The target is a BadM/Rrf2 family transcriptional regulator from Pasteurellaceae.

Target sequence: MKLSKFTDYNLRVLIYLALNNDRLCTIQEIATAYQISENHLMKVIHHLAKQQTILSRRGKGGGIQLARPPHEINLAQVIRNAEGDDWLVKCRDHGVVCCIAPACKLPSIFEQALEAFYQYLSQYYLDDVLKRPELLTKHLMVSPSNHMLN

Starting binder sequence: GEEEREERREYERAKRSLDFWLRRYLQSKQLAVENRDGPEEREFAESAYEAAAEAIGIIIEMNQGGNRYAPEFREYAARAVAEAQRREAEIEAQ

Predicted starting complex, target first:
Amino acid sequence: MKLSKFTDYNLRVLIYLALNNDRLCTIQEIATAYQISENHLMKVIHHLAKQQTILSRRGKGGGIQLARPPHEINLAQVIRNAEGDDWLVKCRDHGVVCCIAPACKLPSIFEQALEAFYQYLSQYYLDDVLKRPELLTKHLMVSPSNHMLN
Amino acid sequence: GEEEREERREYERAKRSLDFWLRRYLQSKQLAVENRDGPEEREFAESAYEAAAEAIGIIIEMNQGGNRYAPEFREYAARAVAEAQRREAEIEAQ
């Protein structure tokens, strides 16, 4: 399964924060480390904060940090929240909540495949990715960053 | 065996979680001091309280759970809490 660029950025932000878990991090420093735009990262940070996976702190000495320990941040939850079910929504919008849905088996087959994929991923947490970066490259088709590998 | 390996993993996870929450506690205390009398002071003070509660909960759970590594964890936790209290005193002196 190929992950979206948005999902890739979600994972990179979480990995960076986990590797720098002793301090708060700025959006600018993360953007510099991965050589991506602050505008893209702002969207990612907003999403992760809305999902309560990170905390965005205002005030002096503020910044971005993980909301909980890396071994409590489930990989399947992160990826599912970032990828969403947009293809399912598009299928349902095809004919006003898809009036042929009871007879159409195609969306159900894809839903079952997605659930099996997320069931497999649900056994992995953020700290597993830190210890085994090949989990991203072998199973999720996500290129590891220089920061993660080096 | 398998039971010992599971208890060892639980012990190691408890140490990592305790370290995380004690670090969060100290960070929140520092942020509260830096934002004294400002609008964010209460938020950081509450974050420190929540982190302390999480750390205490880990210690209580490990002490009550019957894990064979509980004595080692108590020694580790005592040292970690003592260090956190020393660093807290440094923060309060700012």
């Amino acid at each position: 399964m190929k992950l979206s660029k948005f999902t890739d950025y979600n994972l990179r932000v979480l990995i960076y924060l986990a590797l720098n878990n002793d301090r708060l991090c700025t959006i600018q420093e993360i953007a510099t480390a991965y050589q991506i735009s602050e505008n893209h990262l702002m969207k990612v940070i907003h999403h992760l904060a809305k999902q309560q996976t990170i905390l965005s702190r205002r005030g002096k000495g503020g910044g971005i940090q993980l909301a909980r320990p890396p071994h409590e941040i489930n990989l399947a939850q992160v990826i599912r929240n970032a990828e969403g079910d947009d293809w399912l929504v598009k299928c349902r919008d095809h004919g006003v909540v898809c009036c042929i849905a009871p007879a159409c088996k195609l969306p159900s087959i894809f839903e079952q495949a997605l659930e099996a994929f997320y069931q497999y991923l649900s056994q992995y947490y953020l700290d597993d990715v830190l210890k085994r970066p090949e989990l991203l490259t072998k199973h999720l088709m996500v290129s590891p960053s220089n920061h993660m590998l080096n | 065996g398998e039971e010992e390996r599971e208890e060892r993993r639980e012990y190691e996870r408890a140490k990592r979680s305790l370290d995380f929450w004690l670090r969060r506690y100290l960070q929140s205390k520092q942020l509260a001091v830096e934002n004294r009398d400002g609008p964010e002071e209460r938020e950081f003070a509450e974050s420190a309280y929540e982190a302390a509660a999480e750390a205490i909960g880990i210690i209580i759970e490990m002490n009550q759970g019957g894990n064979r590594y509980a004595p080692e964890f108590r020694e580790y936790a005592a040292r970690a809490v003592a260090e956190a209290q020393r660093r807290e005193a440094e923060i309060e002196a700012q």

All structures and changes in binding described here were predicted by computation, and none was measured.

## Round 1

The starting binder was the first template, the best design so far against which edits were judged. It received R16Y+F20V+E40Q+E43G. In helix 1, R16 formed a salt bridge with target D127, and F20 rested against target N21, R68 and P69. In helix 2, E40 lay against target R58 and G59, and E43 paired with target R57.

Together, these edits lowered predicted affinity. The variant could not be placed reliably on the target, so its contacts were unknown and no single edit could be blamed.

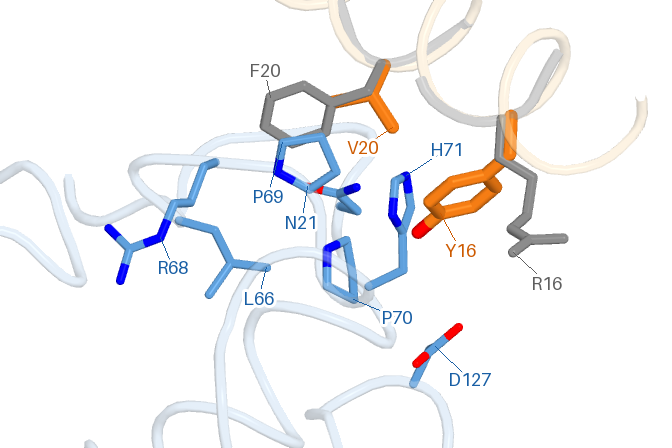
F20V and R16Y are laid onto the earlier pose near target N21, P69 and D127, with old side chains in gray, new ones in orange and target residues in blue. Dashes in these pictures mark polar contacts in a single prediction; the discussion ignores those that don't recur across predictions.

## Round 2

This round tried S17L+N35Q+E40R+S47Q. Binder S17, N35 and S47 made hydrogen bonds to the target's H71, K60 backbone and R57, respectively, and E40 met target R58 and G59.

When introduced into the binder, the set impaired predicted binding, and no dependable pose emerged. Larger side chains may have spoiled short hydrogen bonds, or R40 may have been repelled by target R58.

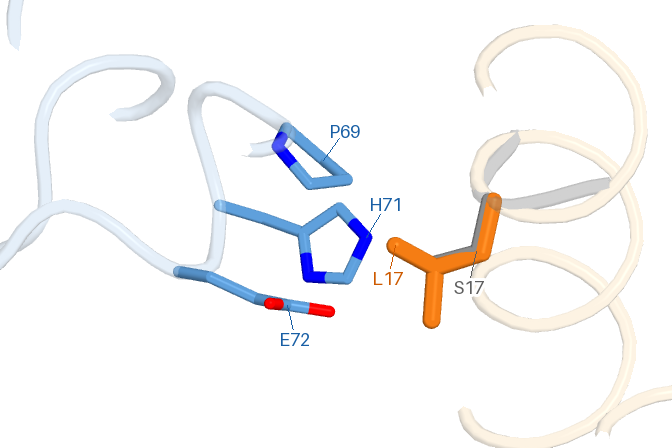
S17L is laid onto the earlier pose beside target P69, H71 and E72.

## Round 3

S17Y was tested alone, replacing the helix 1 serine that hydrogen-bonded to target H71.

The predicted outcome for engagement of the target was a loss, with the binder's placement uncertain. Tyrosine keeps a hydroxyl but holds it much farther from the backbone. A site with room only for a small residue would fit both this result and the earlier one involving leucine.

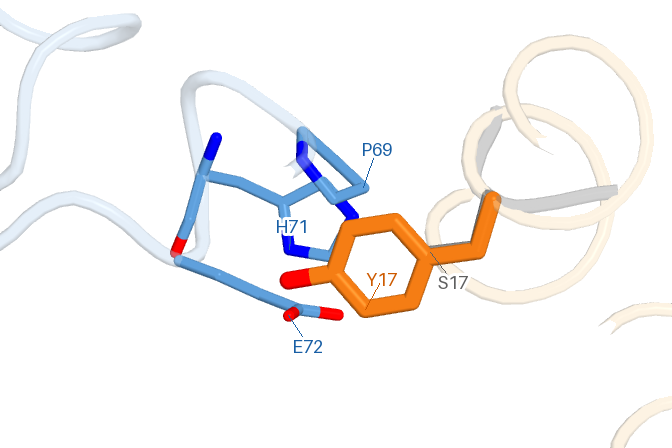
S17Y is superimposed on the earlier pose near target P69, H71 and E72.

## Round 4

R16Y was next tried by itself. Binder R16 paired with target D127, but also sat near the like charge of target K131.

This edit raised predicted affinity greatly, and the variant became the template. Y16 hydrogen-bonded to target N21 and lay against P69 and P70. Binder R13 took over the salt bridge to D127. Binder R24 gained a hydrogen bond to target Q65, while binder Q27 traded its bond to the target's D22 backbone for contact with L24.

The gain probably came from covering the prolines with an aromatic ring and removing a repulsion while D127 kept a partner. In round 1, the accompanying edits had evidently masked this benefit.

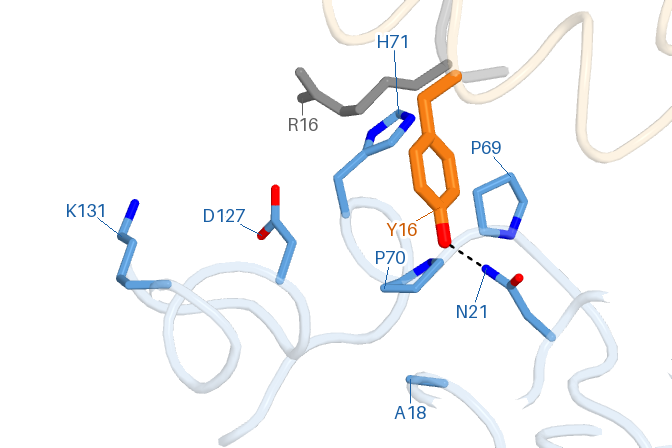
R16Y is shown with target N21, P69, P70, D127 and K131.

## Round 5

The edits were Y16F+L31F+E34N+E40Q. Binder Y16 engaged target N21, P69 and P70, and L31 touched target L24 and G61. E34 only grazed target K60 and G61, while E40 lay against R58 and G59.

In this template, the combination severely impaired modelled binding. F16 kept only P70, F31 touched L24 and R57, and neither N34 nor Q40 held a lasting contact. Binder N35 lost its hold on target G59 and K60, and binder R24 came near the like charge of target R57. Losing the tyrosine hydroxyl and loosening the grip on the K60 loop could both have contributed.

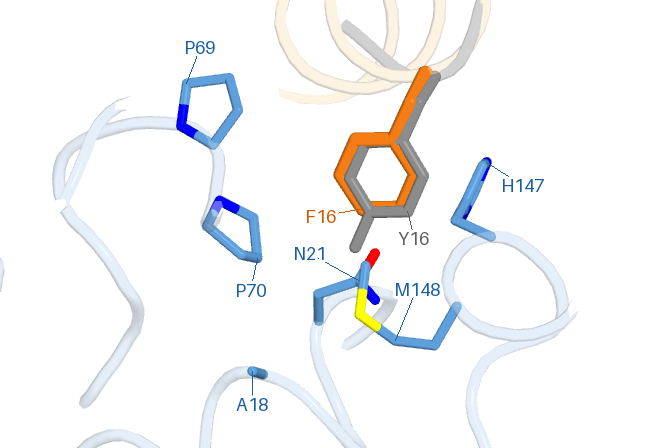
Y16F is shown near target N21, P69 and P70.

## Round 6

This round combined F20Y+E34K+E40R+F44E. Binder F20 now sat against target L66, R68 and P69, and F44 against target R57. E34 and E40 bordered the target loop from R58 to G61.

The result for target engagement was a large predicted loss, without a trustworthy pose. Placing positive charges beside a loop carrying R58 and K60 was a plausible cause, as was altering either phenylalanine.

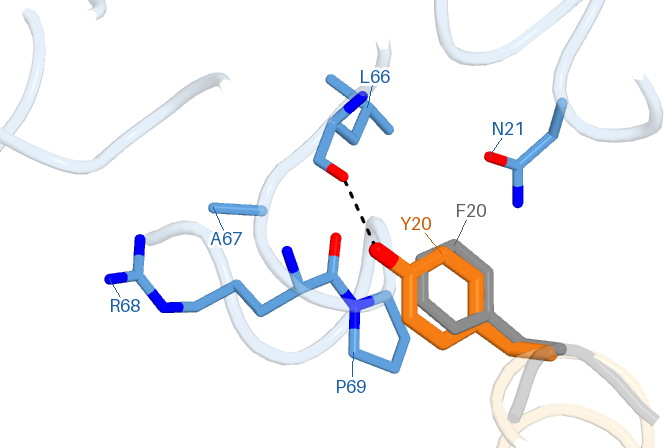
F20Y is shown with target L66, R68 and P69.

## Round 7

N35W changed a helix 1 residue that touched target G59 and K60 and hydrogen-bonded to the K60 backbone.

The edit sharply lowered predicted affinity. W35 lay against K60 and G61 without the hydrogen bond. Binder F44 gained contact with target G61, but binder Q27, L31 and E40 lost target L24, G61 and R58, respectively. The bulky indole seemed to disturb the fit around a loop better served by a small amide.

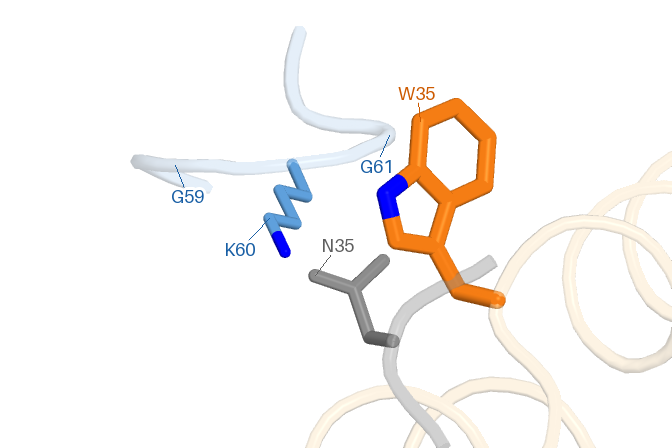
N35W is shown beside target G59, K60 and G61.

## Round 8

The template received F20V+L31M+E34D+E40K. Binder F20 covered target L66, R68 and P69, and L31 met target L24 and G61. E34 brushed target K60 and G61, and E40 adjoined R58 and G59.

These edits were predicted to impair binding heavily, and the complex could not be modelled with confidence. As in round 1, a valine at position 20 accompanied loss of the acid at 40, so the two effects could not be separated.

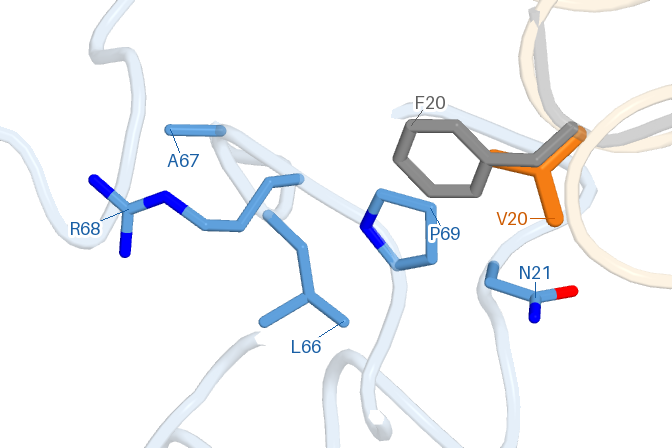
F20V is laid onto the earlier pose near target L66, R68 and P69.

## Round 9

F20I altered only the binder ring that rested against target L66, R68 and P69.

The computed outcome was a large loss, again with no reliable placement. Hydrophobicity alone was apparently insufficient: a shorter, β-branched side chain probably cannot span the surface that a flat ring covers. Valine would share that shortcoming.

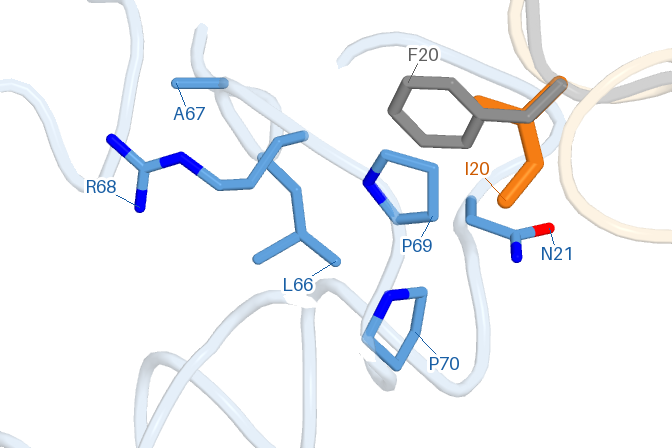
F20I is superimposed on the earlier pose near target L66, R68 and P69.

## Round 10

The edits were R13Q+Y16R+S28D+E40I. Binder R13 touched target H71 and paired with D127, and Y16 engaged target N21, P69 and P70. S28 had no persistent contact, while E40 met target R58 and G59.

The set lowered predicted affinity steeply and left the pose unresolved. Undoing the round 4 edit could explain much of this, and Q13 could not have kept the salt bridge.

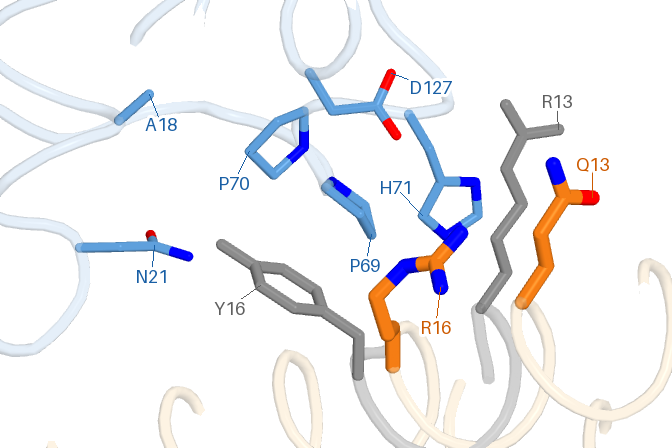
Y16R and R13Q are shown with target N21, P70, H71 and D127.

## Round 11

This round tried E50Q+A52Y+I60E+A80M, the first three in binder helix 2 and the last in helix 3. None of the original residues touched the target consistently.

Once introduced, these edits improved predicted binding, and all four were carried into the new template. The new residues also stayed off the target, and binder N35 lost its contact with target G59. The contacts did not explain the gain. An effect on the binder's own fold was possible, but no edit could be credited individually.

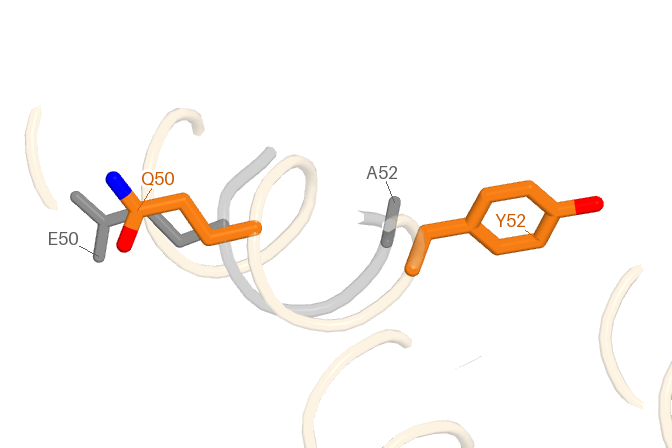
E50Q and A52Y are shown, with no target residue close enough to be drawn.

## Round 12

E6R reversed a charge early in binder helix 1, at a position with no regular target contact.

The predicted outcome was essentially no change, and the edit was not kept. R6 remained clear of the target, which probably explained the tolerance. Binder R23 gained a hydrogen bond to target N21 without evident benefit.

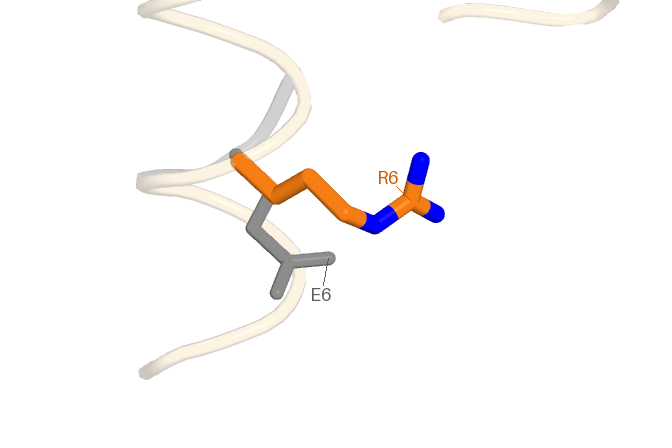
E6R is shown, with no target residue near enough to appear.

## Round 13

The edits were E2L+R5E+W21L+E40Q. Binder E2 and R5 lay outside the interface, W21 rested against target R68 and P69, and E40 against target R58 and G59.

This combination reduced predicted affinity. L2, E5 and L21 made no lasting target contact, and Q40 kept only R58. Binder F20 and R24 picked up target A67, but R24 let go of Q65. The missing tryptophan surface and the neutralized acid were the likeliest causes, though neither was isolated.

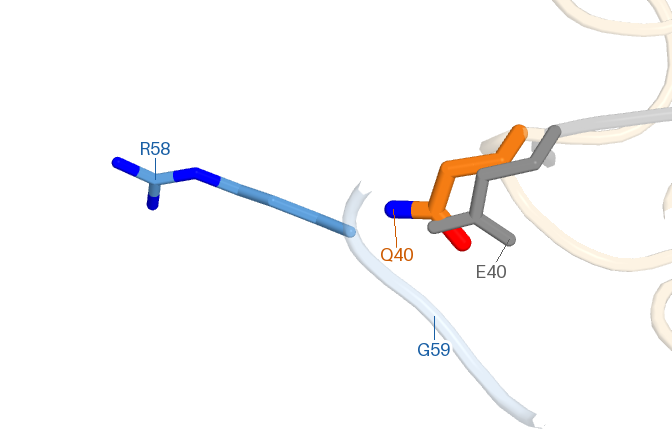
E40Q is shown beside target R58 and G59.

## Round 14

R24N shortened a helix 1 residue that lay along target Q65 and hydrogen-bonded to both Q65 and the L66 backbone.

In this binder, the edit drastically impaired predicted binding, and no convincing pose was found. Asparagine can donate hydrogen bonds, but it likely lacked the reach to engage this target strand as arginine had.

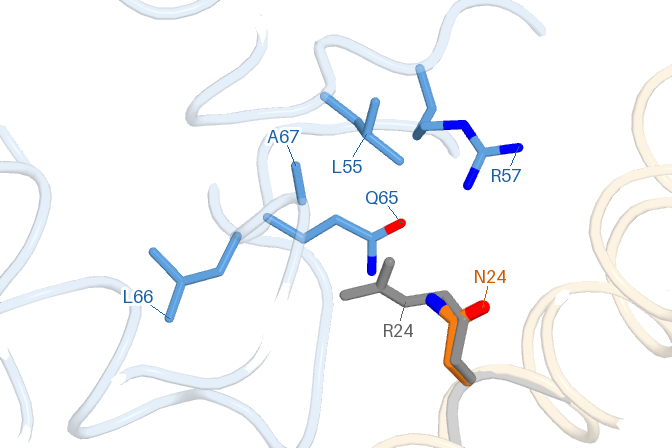
R24N is laid onto the earlier pose near target R57, Q65 and L66.

## Round 15

This round combined S17G+R23Y+L31E+E43A. Binder S17 hydrogen-bonded to target H71, R23 touched target D22, and L31 met target L24 and G61. E43 by now had only marginal contact with target R57.

The outcome for engagement was a large predicted loss, with the binding mode undetermined. Glycine would remove the serine's hydrogen bond and could weaken the helix, while E31 would put a charge against a leucine. Either might have mattered.

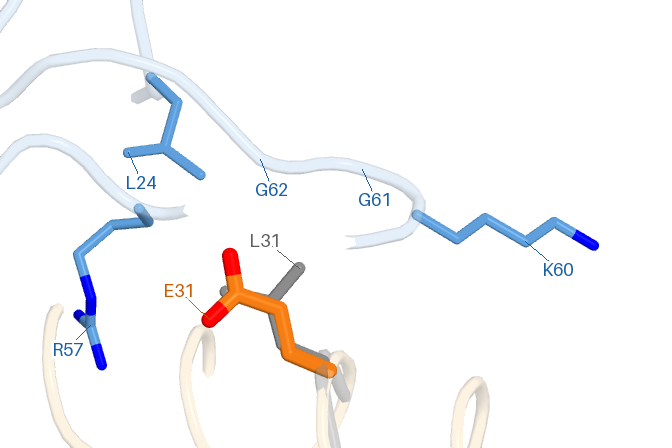
L31E is superimposed on the earlier pose near target L24, K60 and G61.

## Round 16

E43D shortened the helix 2 acid that just reached target R57.

The edit left predicted affinity about unchanged and was not adopted. D43 also grazed R57, while binder L31 lost contact with target L24. Keeping the charge at such a peripheral position was probably why little changed.

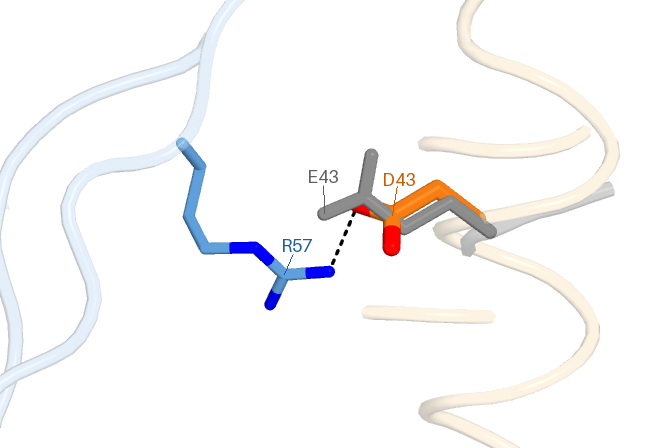
E43D is shown beside target R57.

## What the predictions favor

The best design was the round 11 template, carrying R16Y+E50Q+A52Y+I60E+A80M. It had a confidently modelled interface and was predicted to bind far better than the starting binder.

Final binder sequence: GEEEREERREYERAKYSLDFWLRRYLQSKQLAVENRDGPEEREFAESAYQAYAEAIGIIEEMNQGGNRYAPEFREYAARMVAEAQRREAEIEAQ

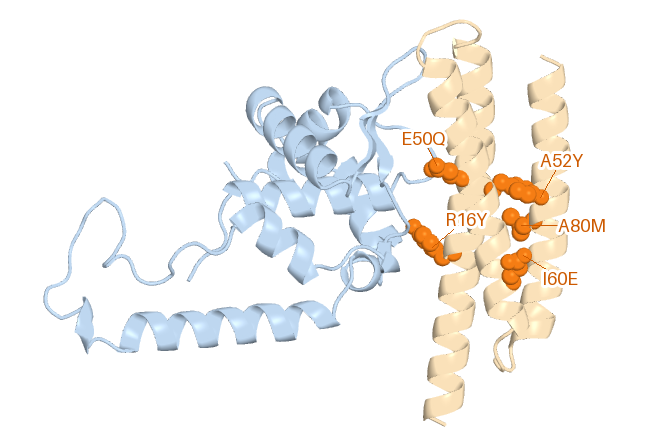
The final complex is shown with the target in pale blue, the binder in pale orange and the side chains that differ from the start as orange spheres.

The predictions favored aromatic side chains from binder helix 1 over the target's L66 to P70 stretch. Single edits supported tyrosine at 16, which also bonded to target N21, and phenylalanine at 20. W21 extended this patch, although it was changed only alongside other residues.

Around the patch, the models favored polar residues of the right length: a small serine at 17 for target H71, a long arginine at 24 for Q65 and the L66 backbone, and a compact asparagine at 35 for the K60 backbone. Less directly supported were binder R13 opposite target D127, R23 against D22, Q27 bonding to Q65, L31 against L24, and F44 and S47 at R57. Every variant that replaced binder E40, beside target R58, was predicted to be worse, but all carried other edits.

The predictions argued against bulk at binder positions 17 and 35, β-branched residues at 20, a short side chain at 24 and, more tentatively, positive charge facing the target's R57 to K60 segment. E6R and E43D were tolerated, and positions away from the interface were worth varying, since one such set improved predicted binding.